# Mutating a nanobody against an AraC family regulator

The target is an AraC family transcriptional regulator from Bacillota.

Target sequence, possibly a single domain: MSFYHILEYIDSHSSEPLEVQELARLCHMSYSHFAKLFRENYGRSCKEYIKYIRLNKAQDLLVNSDLDIDYIAQETGFYDSSHFIRQYKSWRGITPKQERKFIVS

Starting nanobody, numbered sequentially along the chain: QVQLQESGGGLVQAGGSLRLSCAASGSTLTAIDMGWYRQAPGKQRELVAHSGFGRPPKYADSVKGRFTISRDNAKNTVYLQMNSLKPEDTAVYYCNAVFLGGSDEFANYWGQGTQVTVSS

Backbone model:
């Protein structure tokens, strides 16, 4: 796979386990080269980008559905709902429950 | 510490246009998200427009087709072009910027706000 298709791949597989070493292998690169090239091209680590994409997809589900918060965390690739809630709040400034209260109503 | 400074607010006639700007200072990192929120008197703060890295912009339904968000990442600056303004758009508009570093948490910052008043 070309390195320049990696963001599309991450977006399509964000709910699954994604290990940076495996992504590097898919691009025919060492871990070190991949990590350097990723940061140079996108300004942040691959792990940071994966987390960011998962949170964006979780927000889309929060806004467009009545799905349970624990279910949304699982469906977007978070292992632990408590961790999801903390990450979401740090990103948005409010919890997933608070976000839904203001948007869905 | 990151500071956000909004500008471009003011008084405008219904049907008019304004362009808001917000610059983030105090960091060499590019914000991962920047956006605009507004709060009218007696109402809760609401999302107006949001620009995130690698994702299409998002808009509140009430402003779709009238407002456009854009960014200049080199300047850590976000803009809101507001066309076809209505009295219902009257509010304090707040800039928001979110940074992601090497930690497990995001750093979220807010501006002081700029008043937009649309007269009929």
């Amino acid at each position: 796979m070309s390195f320049y298709h990696i963001l599309e791949y991450i977006d399509s597989h964000s709910s699954e386990p994604l290990e940076v070493q495996e992504l590097a292998r898919l691009c025919h690169m060492s871990y070190s080269h991949f990590a350097k090239l990723f940061r140079e091209n996108y300004g942040r680590s691959c792990k940071e980008y994966i987390k960011y994409i998962r949170l964006n997809k979780a927000q889309d589900l929060l806004v467009n559905s009545d799905l349970d918060i624990d279910y949304i965390a699982q469906e977007t690739g978070f292992y632990d709902s408590s961790h999801f809630i903390r990450q979401y709040k740090s990103w948005r400034g409010i919890t997933p429950k608070q976000e839904r209260k203001f948007i869905v109503s | 510490q990151v500071q956000l400074q909004e500008s471009g607010g003011g008084l405008v006639q219904a049907g008019g246009s304004l362009r808001l700007s917000c610059a983030a200072s105090g960091s060499t990192l590019t914000a991962i998200d920047m956006g605009w929120y507004r709060q009218a008197p007696g109402k809760q703060r609401e999302l107006v427009a949001h620009s995130g890295f690698g994702r299409p912009p998002k808009y509140a339904d009430s402003v779709k087709g009238r407002f456009t968000i854009s960014r200049d990442n080199a300047k850590n600056t976000v803009y809101l072009q507001m066309n076809s303004l209505k009295p219902e758009d009257t509010a304090v508009y707040y800039c928001n910027a979110v940074f992601l570093g090497g930690s497990d948490e995001f750093a979220n910052y807010w501006g002081q706000g700029t008043q937009v008043t649309v007269s009929s």

The structures and binding effects described here all come from computation, and none has been measured.

## 1. What does tryptophan do at position 32?

Ile32Trp, in the nanobody's CDR1 loop, weakens predicted binding. The original isoleucine rests against the target's Arg44 and Tyr52. The mutant cannot be placed on the target with confidence, so there are no reliable new contacts to explain the loss. The starting design remains the incumbent, the best design so far.

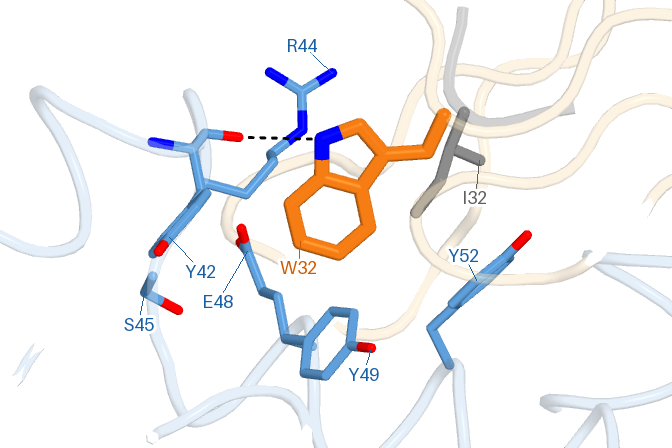
Ile32Trp, with the old side chain in gray, the new one in orange, and target residues including Arg44 and Tyr52 in blue. Dashes in these pictures mark polar contacts in a single prediction; some don't hold up in repeat predictions, and the text doesn't count them.

## 2. How does a hydroxyl on Phe53 affect binding?

Predicted affinity falls with Phe53Tyr. This CDR2 phenylalanine lies against the target's Tyr42 and Tyr49 and has a backbone hydrogen bond to target Tyr52. Tyrosine keeps that bond and the Tyr42 contact but loses Tyr49, suggesting that a polar tip fits poorly among these rings. A new hydrogen bond from binder Asn108 to the backbone of target Ser90 does not compensate.

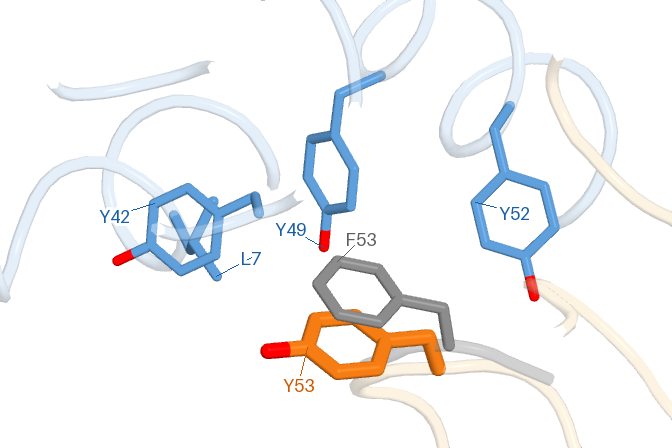
Phe53Tyr among the target's Leu7, Tyr42, Tyr49 and Tyr52.

## 3. What if position 30 loses a methyl group?

Thr30Ser strengthens predicted binding, and this mutant becomes the incumbent. The CDR1 threonine only grazes the target's Arg44, whereas serine makes a backbone hydrogen bond to it. Because the bond involves the main chain, the benefit may come from an unbranched residue letting the loop settle differently.

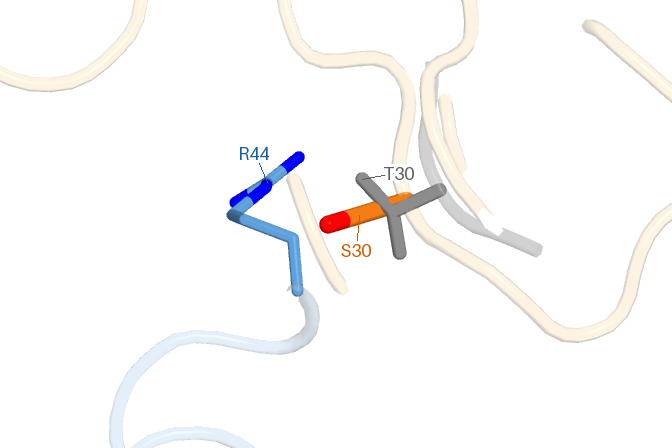
Thr30Ser beside the target's Arg44.

## 4. Does an aromatic ring suit position 105?

With Glu105Tyr in CDR3, predicted binding is weaker. Glutamate sits against the target's Ser90, while tyrosine only skims Ser90, Lys51 and Gln87, so the ring seems to find no snug seat. The loop's other contacts shift too: a backbone hydrogen bond to target Lys51 passes from binder Asp104 to Ser103, and binder Leu100 reaches target Arg44.

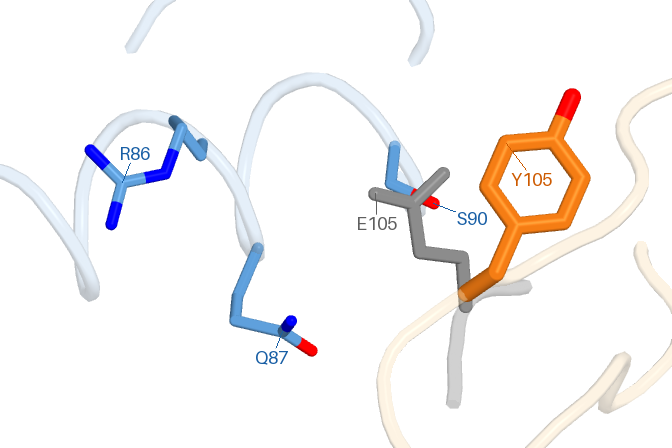
Glu105Tyr near the target's Arg86, Gln87 and Ser90.

## 5. Can leucine stand in for Phe106?

Phe106Leu makes predicted affinity fall sharply. This CDR3 phenylalanine nestles among the target's Lys51, Tyr52, Leu55, Ser90 and Trp91, with a backbone hydrogen bond to Ser90. The mutant has no reliable bound model. Leucine is also hydrophobic, but it probably cannot fill this space as a broad, flat ring does.

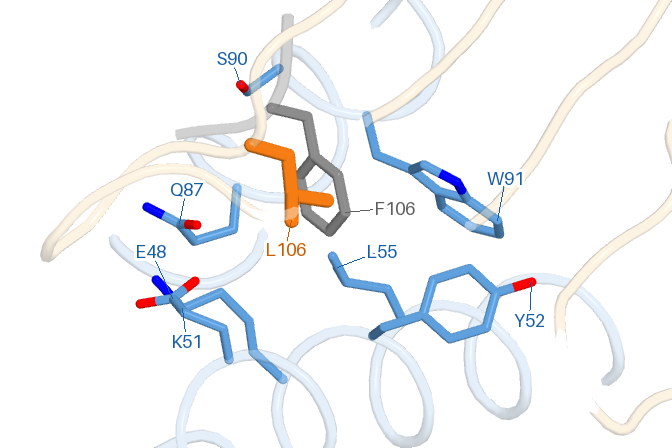
Phe106Leu with target residues including Lys51, Tyr52, Leu55 and Trp91.

## 6. What does a positive charge do at position 100?

Leu100Arg lowers predicted affinity. The CDR3 leucine contacts the target's Glu48, and arginine keeps that contact while adding a salt bridge. However, it also brings its charge close to target Arg39, and binder Glu105 loses its packing against target Ser90. Repulsion, together with the cost of stripping water from a charged group, may outweigh the new ion pair.

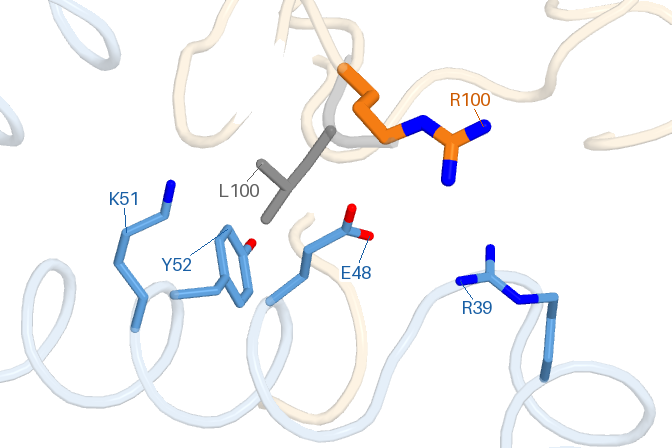
Leu100Arg alongside the target's Arg39, Glu48, Lys51 and Tyr52.

## 7. How does phenylalanine compare with Leu100?

Predicted binding is about the same with Leu100Phe, so the incumbent keeps leucine. The ring retains the contact with target Glu48 and extends to target Arg44 and Tyr52. Meanwhile, binder Asp104 loses its backbone hydrogen bond to target Lys51. The gain and the loss may simply cancel.

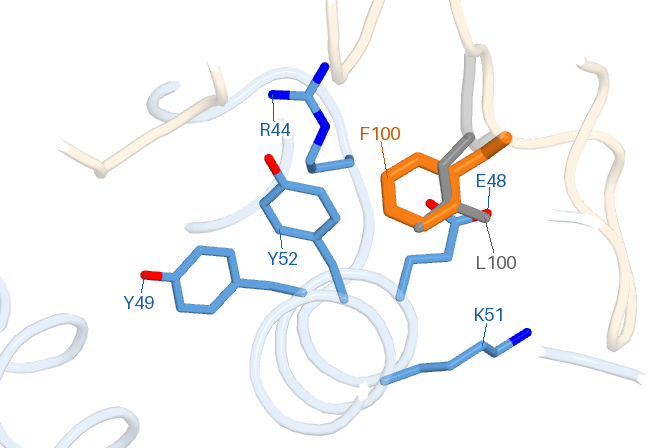
Leu100Phe with target residues including Arg44, Glu48 and Tyr52.

## 8. What happens when leucine replaces Glu105?

Predicted affinity rises with Glu105Leu, which joins Thr30Ser in the incumbent. Where glutamate leans on the target's Ser90 alone, leucine lies against both Ser90 and Gln87. Polar residues have carbon surfaces too, and a branched hydrophobic side chain can plausibly cover them without the penalty of partly burying a charge.

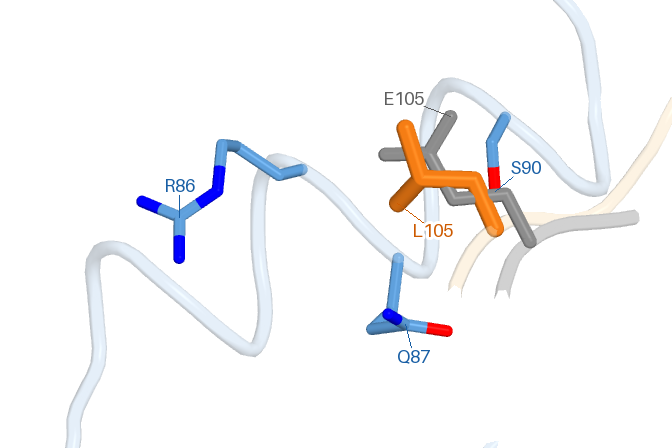
Glu105Leu next to the target's Arg86, Gln87 and Ser90.

## 9. Does a polar amide suit position 105?

Leu105Asn leaves predicted binding much weaker. Asparagine is close to leucine in size, yet it trades the packing against target Gln87 and Ser90 for glancing contact with them and Lys51. Binder Asp104 also loses a hydrogen bond to Gln87, and binder Leu100 shifts from target Lys51 to Arg44. Leucine's nonpolar shape may therefore help position its neighbors.

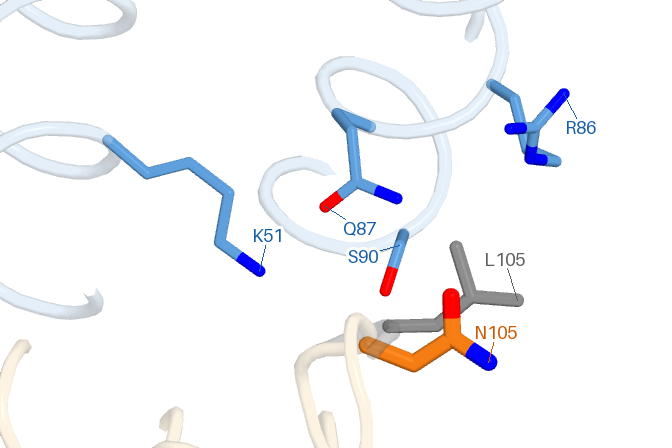
Leu105Asn with the target's Lys51, Arg86, Gln87 and Ser90.

## 10. How does Phe100 behave alongside Leu105?

On the current incumbent, Leu100Phe leaves predicted affinity essentially unchanged and is not kept. Leucine here touches the target's Glu48 and Lys51, while phenylalanine touches Glu48 and Arg44. Exchanging one long, basic neighbor for another looks like an even trade.

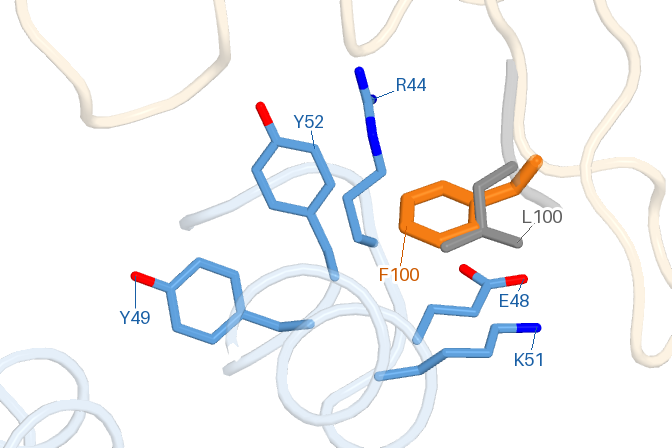
Leu100Phe near target residues including Arg44, Glu48 and Lys51.

## 11. What does histidine bring to position 108?

Predicted affinity falls steeply with Asn108His. The CDR3 asparagine hydrogen-bonds to the backbone of target Trp91, and histidine bonds to the backbones of both Trp91 and Ser90. But binder Val98 loses contact with Trp91, and binder Phe106 with target Tyr52. Accommodating the larger side chain appears to cost more in packing than the added bond returns.

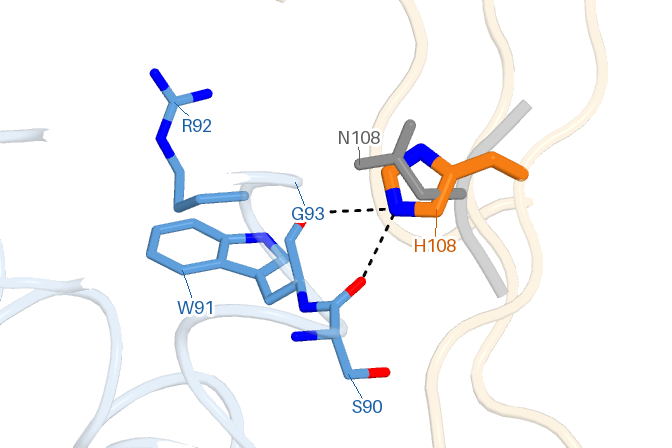
Asn108His beside the target's Ser90, Trp91, Arg92 and Gly93.

## 12. How does Leu106 fare next to Leu105?

Phe106Leu gives far weaker predicted binding in this background as well. The incumbent's ring still occupies the site lined by target Lys51, Tyr52, Leu55, Ser90 and Trp91, and the mutant's placement is again uncertain. The neighboring leucine apparently cannot make up for the missing ring.

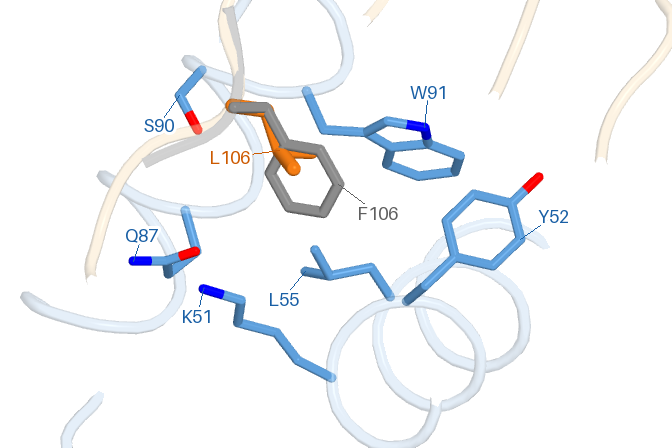
Phe106Leu laid onto the earlier design's pose, with target residues including Tyr52, Leu55 and Trp91.

## 13. What follows from reversing the charge at position 104?

Asp104Lys, in CDR3, greatly weakens predicted binding. Aspartate has backbone hydrogen bonds to the target's Lys51 and Gln87, plus a side-chain bond to Gln87. Lysine keeps only the backbone bonds and puts a positive charge near Lys51, which is probably unfavorable. Elsewhere, binder Leu100 loses Lys51, and binder Phe53 trades packing against target Arg44 for Tyr52.

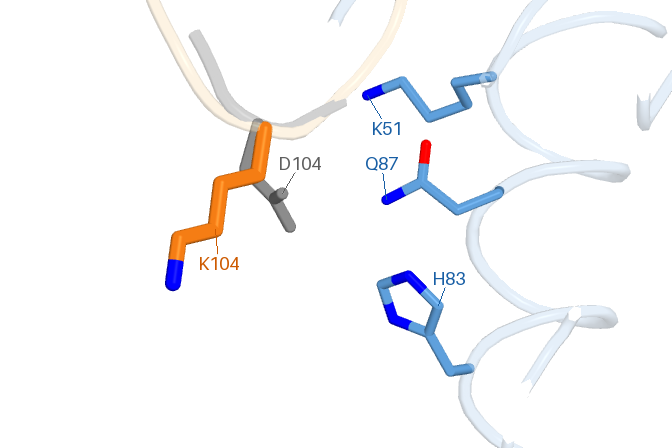
Asp104Lys among the target's Lys51, His83 and Gln87.

## 14. What if position 105 is trimmed to alanine?

A large fall in predicted affinity follows Leu105Ala. The lone methyl group only brushes target Lys51, Gln87 and Ser90. As with asparagine, binder Asp104 loses a hydrogen bond to Gln87, and binder Leu100 moves from Lys51 to target Arg44. Asp104 picks up target His83, while binder Phe53 loses Arg44. Position 105 seems to need reach as well as nonpolar character.

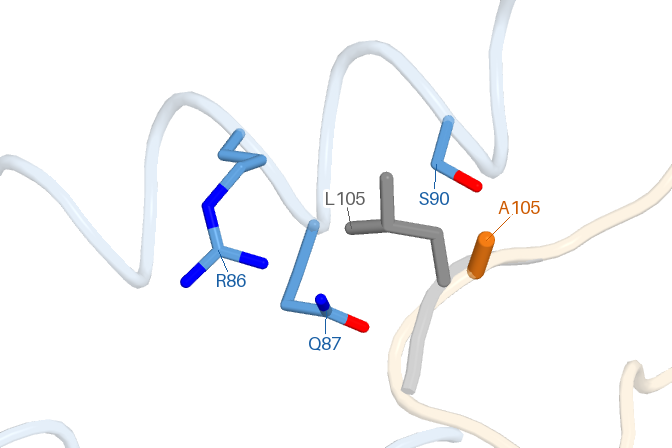
Leu105Ala by the target's Arg86, Gln87 and Ser90.

## 15. Can a hydrophobic ring replace Asp104?

Predicted binding is much weaker with Asp104Phe. The ring lies against the target's Glu48 and Lys51, and the backbone bond to Lys51 survives, but hydrogen bonding to target Gln87 disappears. Binder Val98 also loses target Trp91, and binder Phe106 loses Lys51. Both replacements for aspartate give up its side-chain bond to Gln87, suggesting that this interaction matters.

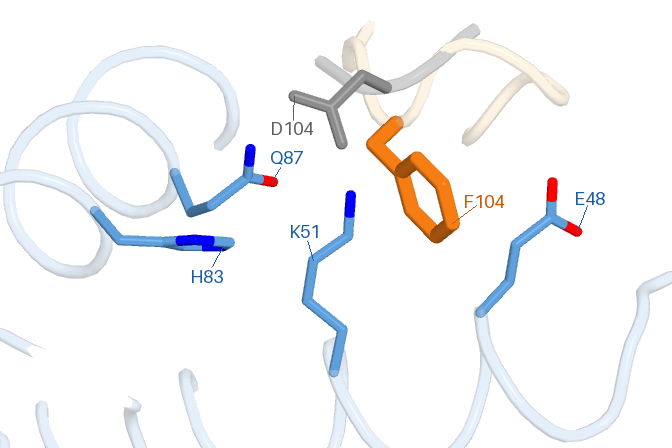
Asp104Phe with the target's Glu48, Lys51, His83 and Gln87.

## 16. How does tyrosine fare at position 32?

Ile32Tyr sharply lowers predicted affinity. Isoleucine still contacts the target's Arg44 and Tyr52 in the incumbent, but the mutant yields no trustworthy arrangement of the complex. The contacts therefore leave the cause open.

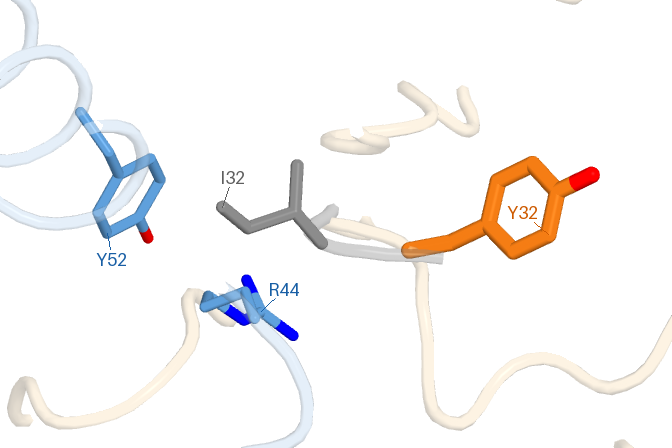
Ile32Tyr near the target's Arg44 and Tyr52.

## 17. What does Trp32 do alongside Ser30 and Leu105?

This time Ile32Trp raises predicted affinity, and the mutant becomes the incumbent. Tryptophan keeps isoleucine's contacts with target Arg44 and Tyr52 and spreads onto Glu48 and Tyr49. Binder Phe53 gains packing against Tyr52 too. The broader coverage seems to outweigh the loss of binder Ser30's backbone bond to Arg44 and binder Leu100's contact with target Lys51.

The same mutation weakens predicted binding in the starting design. The backgrounds differ by Thr30Ser and Glu105Leu, and no mutant shows whether one or both account for the reversal.

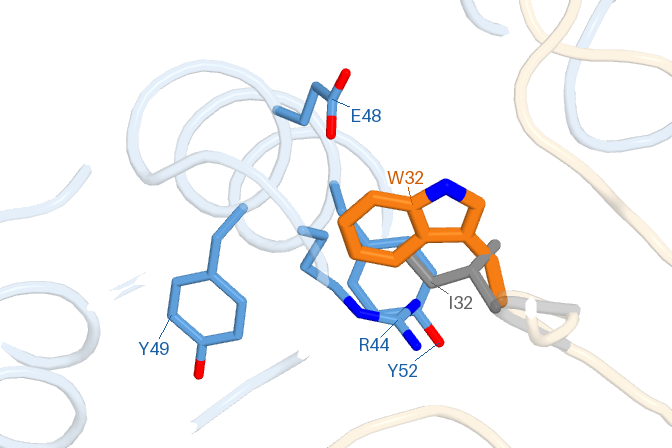
Ile32Trp among the target's Arg44, Glu48, Tyr49 and Tyr52.

## 18. Does leucine suit position 106 with Trp32 present?

Once more, predicted affinity falls a long way with Phe106Leu. Phenylalanine holds the same contacts as before, including target Tyr52, Leu55 and Trp91, and the leucine mutant cannot be confidently positioned. Wider packing in CDR1 does not appear to relieve the dependence on this ring.

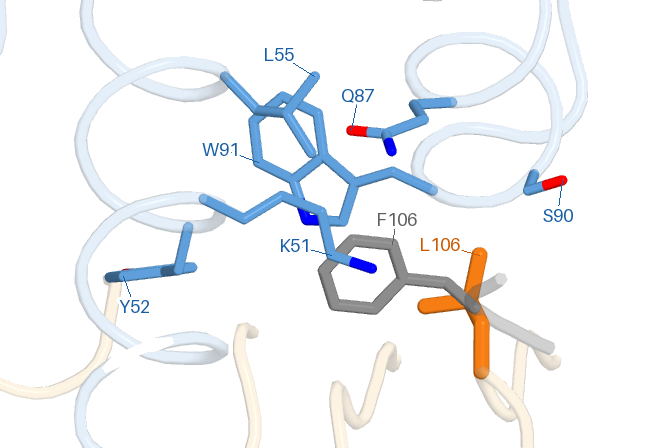
Phe106Leu alongside target residues including Tyr52, Leu55, Ser90 and Trp91.

## 19. What does an aliphatic side chain do at position 53?

Phe53Leu weakens predicted binding, so phenylalanine stays. Its ring now touches the target's Tyr42, Arg44, Tyr49 and Tyr52, while leucine retains only the Arg44 contact and the backbone bond to Tyr52. Binder Ser30 regains its bond to Arg44 and binder Arg55 forms a salt bridge with target Asp11, but binder Leu100 loses target Glu48. The lost aromatic packing is the likeliest cause of the decline.

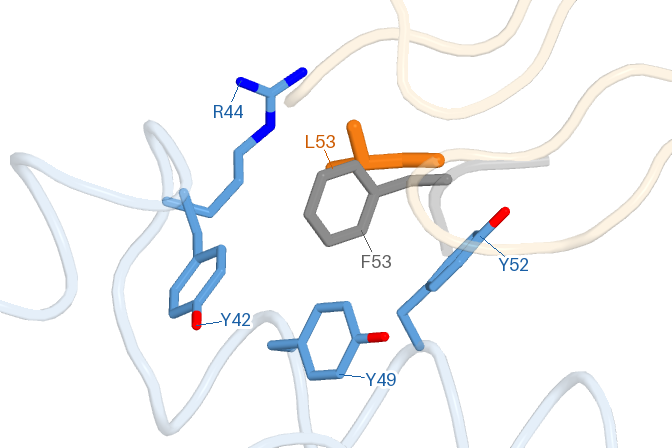
Phe53Leu with the target's Tyr42, Arg44, Tyr49 and Tyr52.

## What does this target want from a binder?

The best design carries Thr30Ser, Ile32Trp and Glu105Leu. Its predicted binding is far stronger than the starting nanobody's, and its interface is modelled with confidence.

Final sequence: QVQLQESGGGLVQAGGSLRLSCAASGSTLSAWDMGWYRQAPGKQRELVAHSGFGRPPKYADSVKGRFTISRDNAKNTVYLQMNSLKPEDTAVYYCNAVFLGGSDLFANYWGQGTQVTVSS

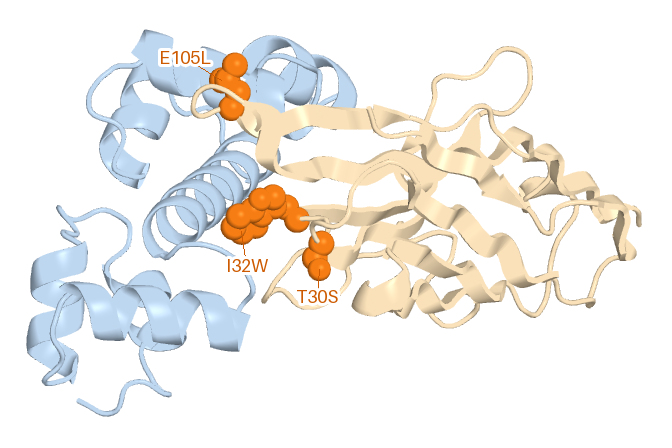
The whole final complex, with the target in pale blue, the binder in pale orange and the side chains that differ from the start as orange spheres.

The predictions favor aromatic side chains against the target's aromatic-rich helices. Binder Phe106 appears to be the anchor, sitting among target Tyr52, Leu55 and Trp91. Binder Phe53 suits the target's cluster of tyrosines better than tyrosine or leucine does. Tryptophan at binder position 32 widens the coverage, though its benefit appears only with Ser30 and Leu105 present, and tyrosine is no substitute.

Elsewhere in the binder, the predictions prefer serine at 30, leucine at 105 against target Ser90, aspartate at 104 to pair with target Lys51 and Gln87, and compact asparagine at 108 for the backbone of target Trp91. Position 100 accepts either leucine or phenylalanine.

Other modelled contacts remain untested by mutation. Binder Asp33 hydrogen-bonds to target Tyr52 and Trp91, and binder Tyr37 to target Arg92. Binder Val98 rests against Trp91, while binder Arg55 and Lys58 form salt bridges with target Asp60.

The predictions argue against leucine at 53 or 106, positive charge at 100 or 104, a ring at 104 or 108, and a tiny, polar or aromatic residue at 105. They favor preserving the surrounding packing over adding an isolated hydrogen bond or salt bridge.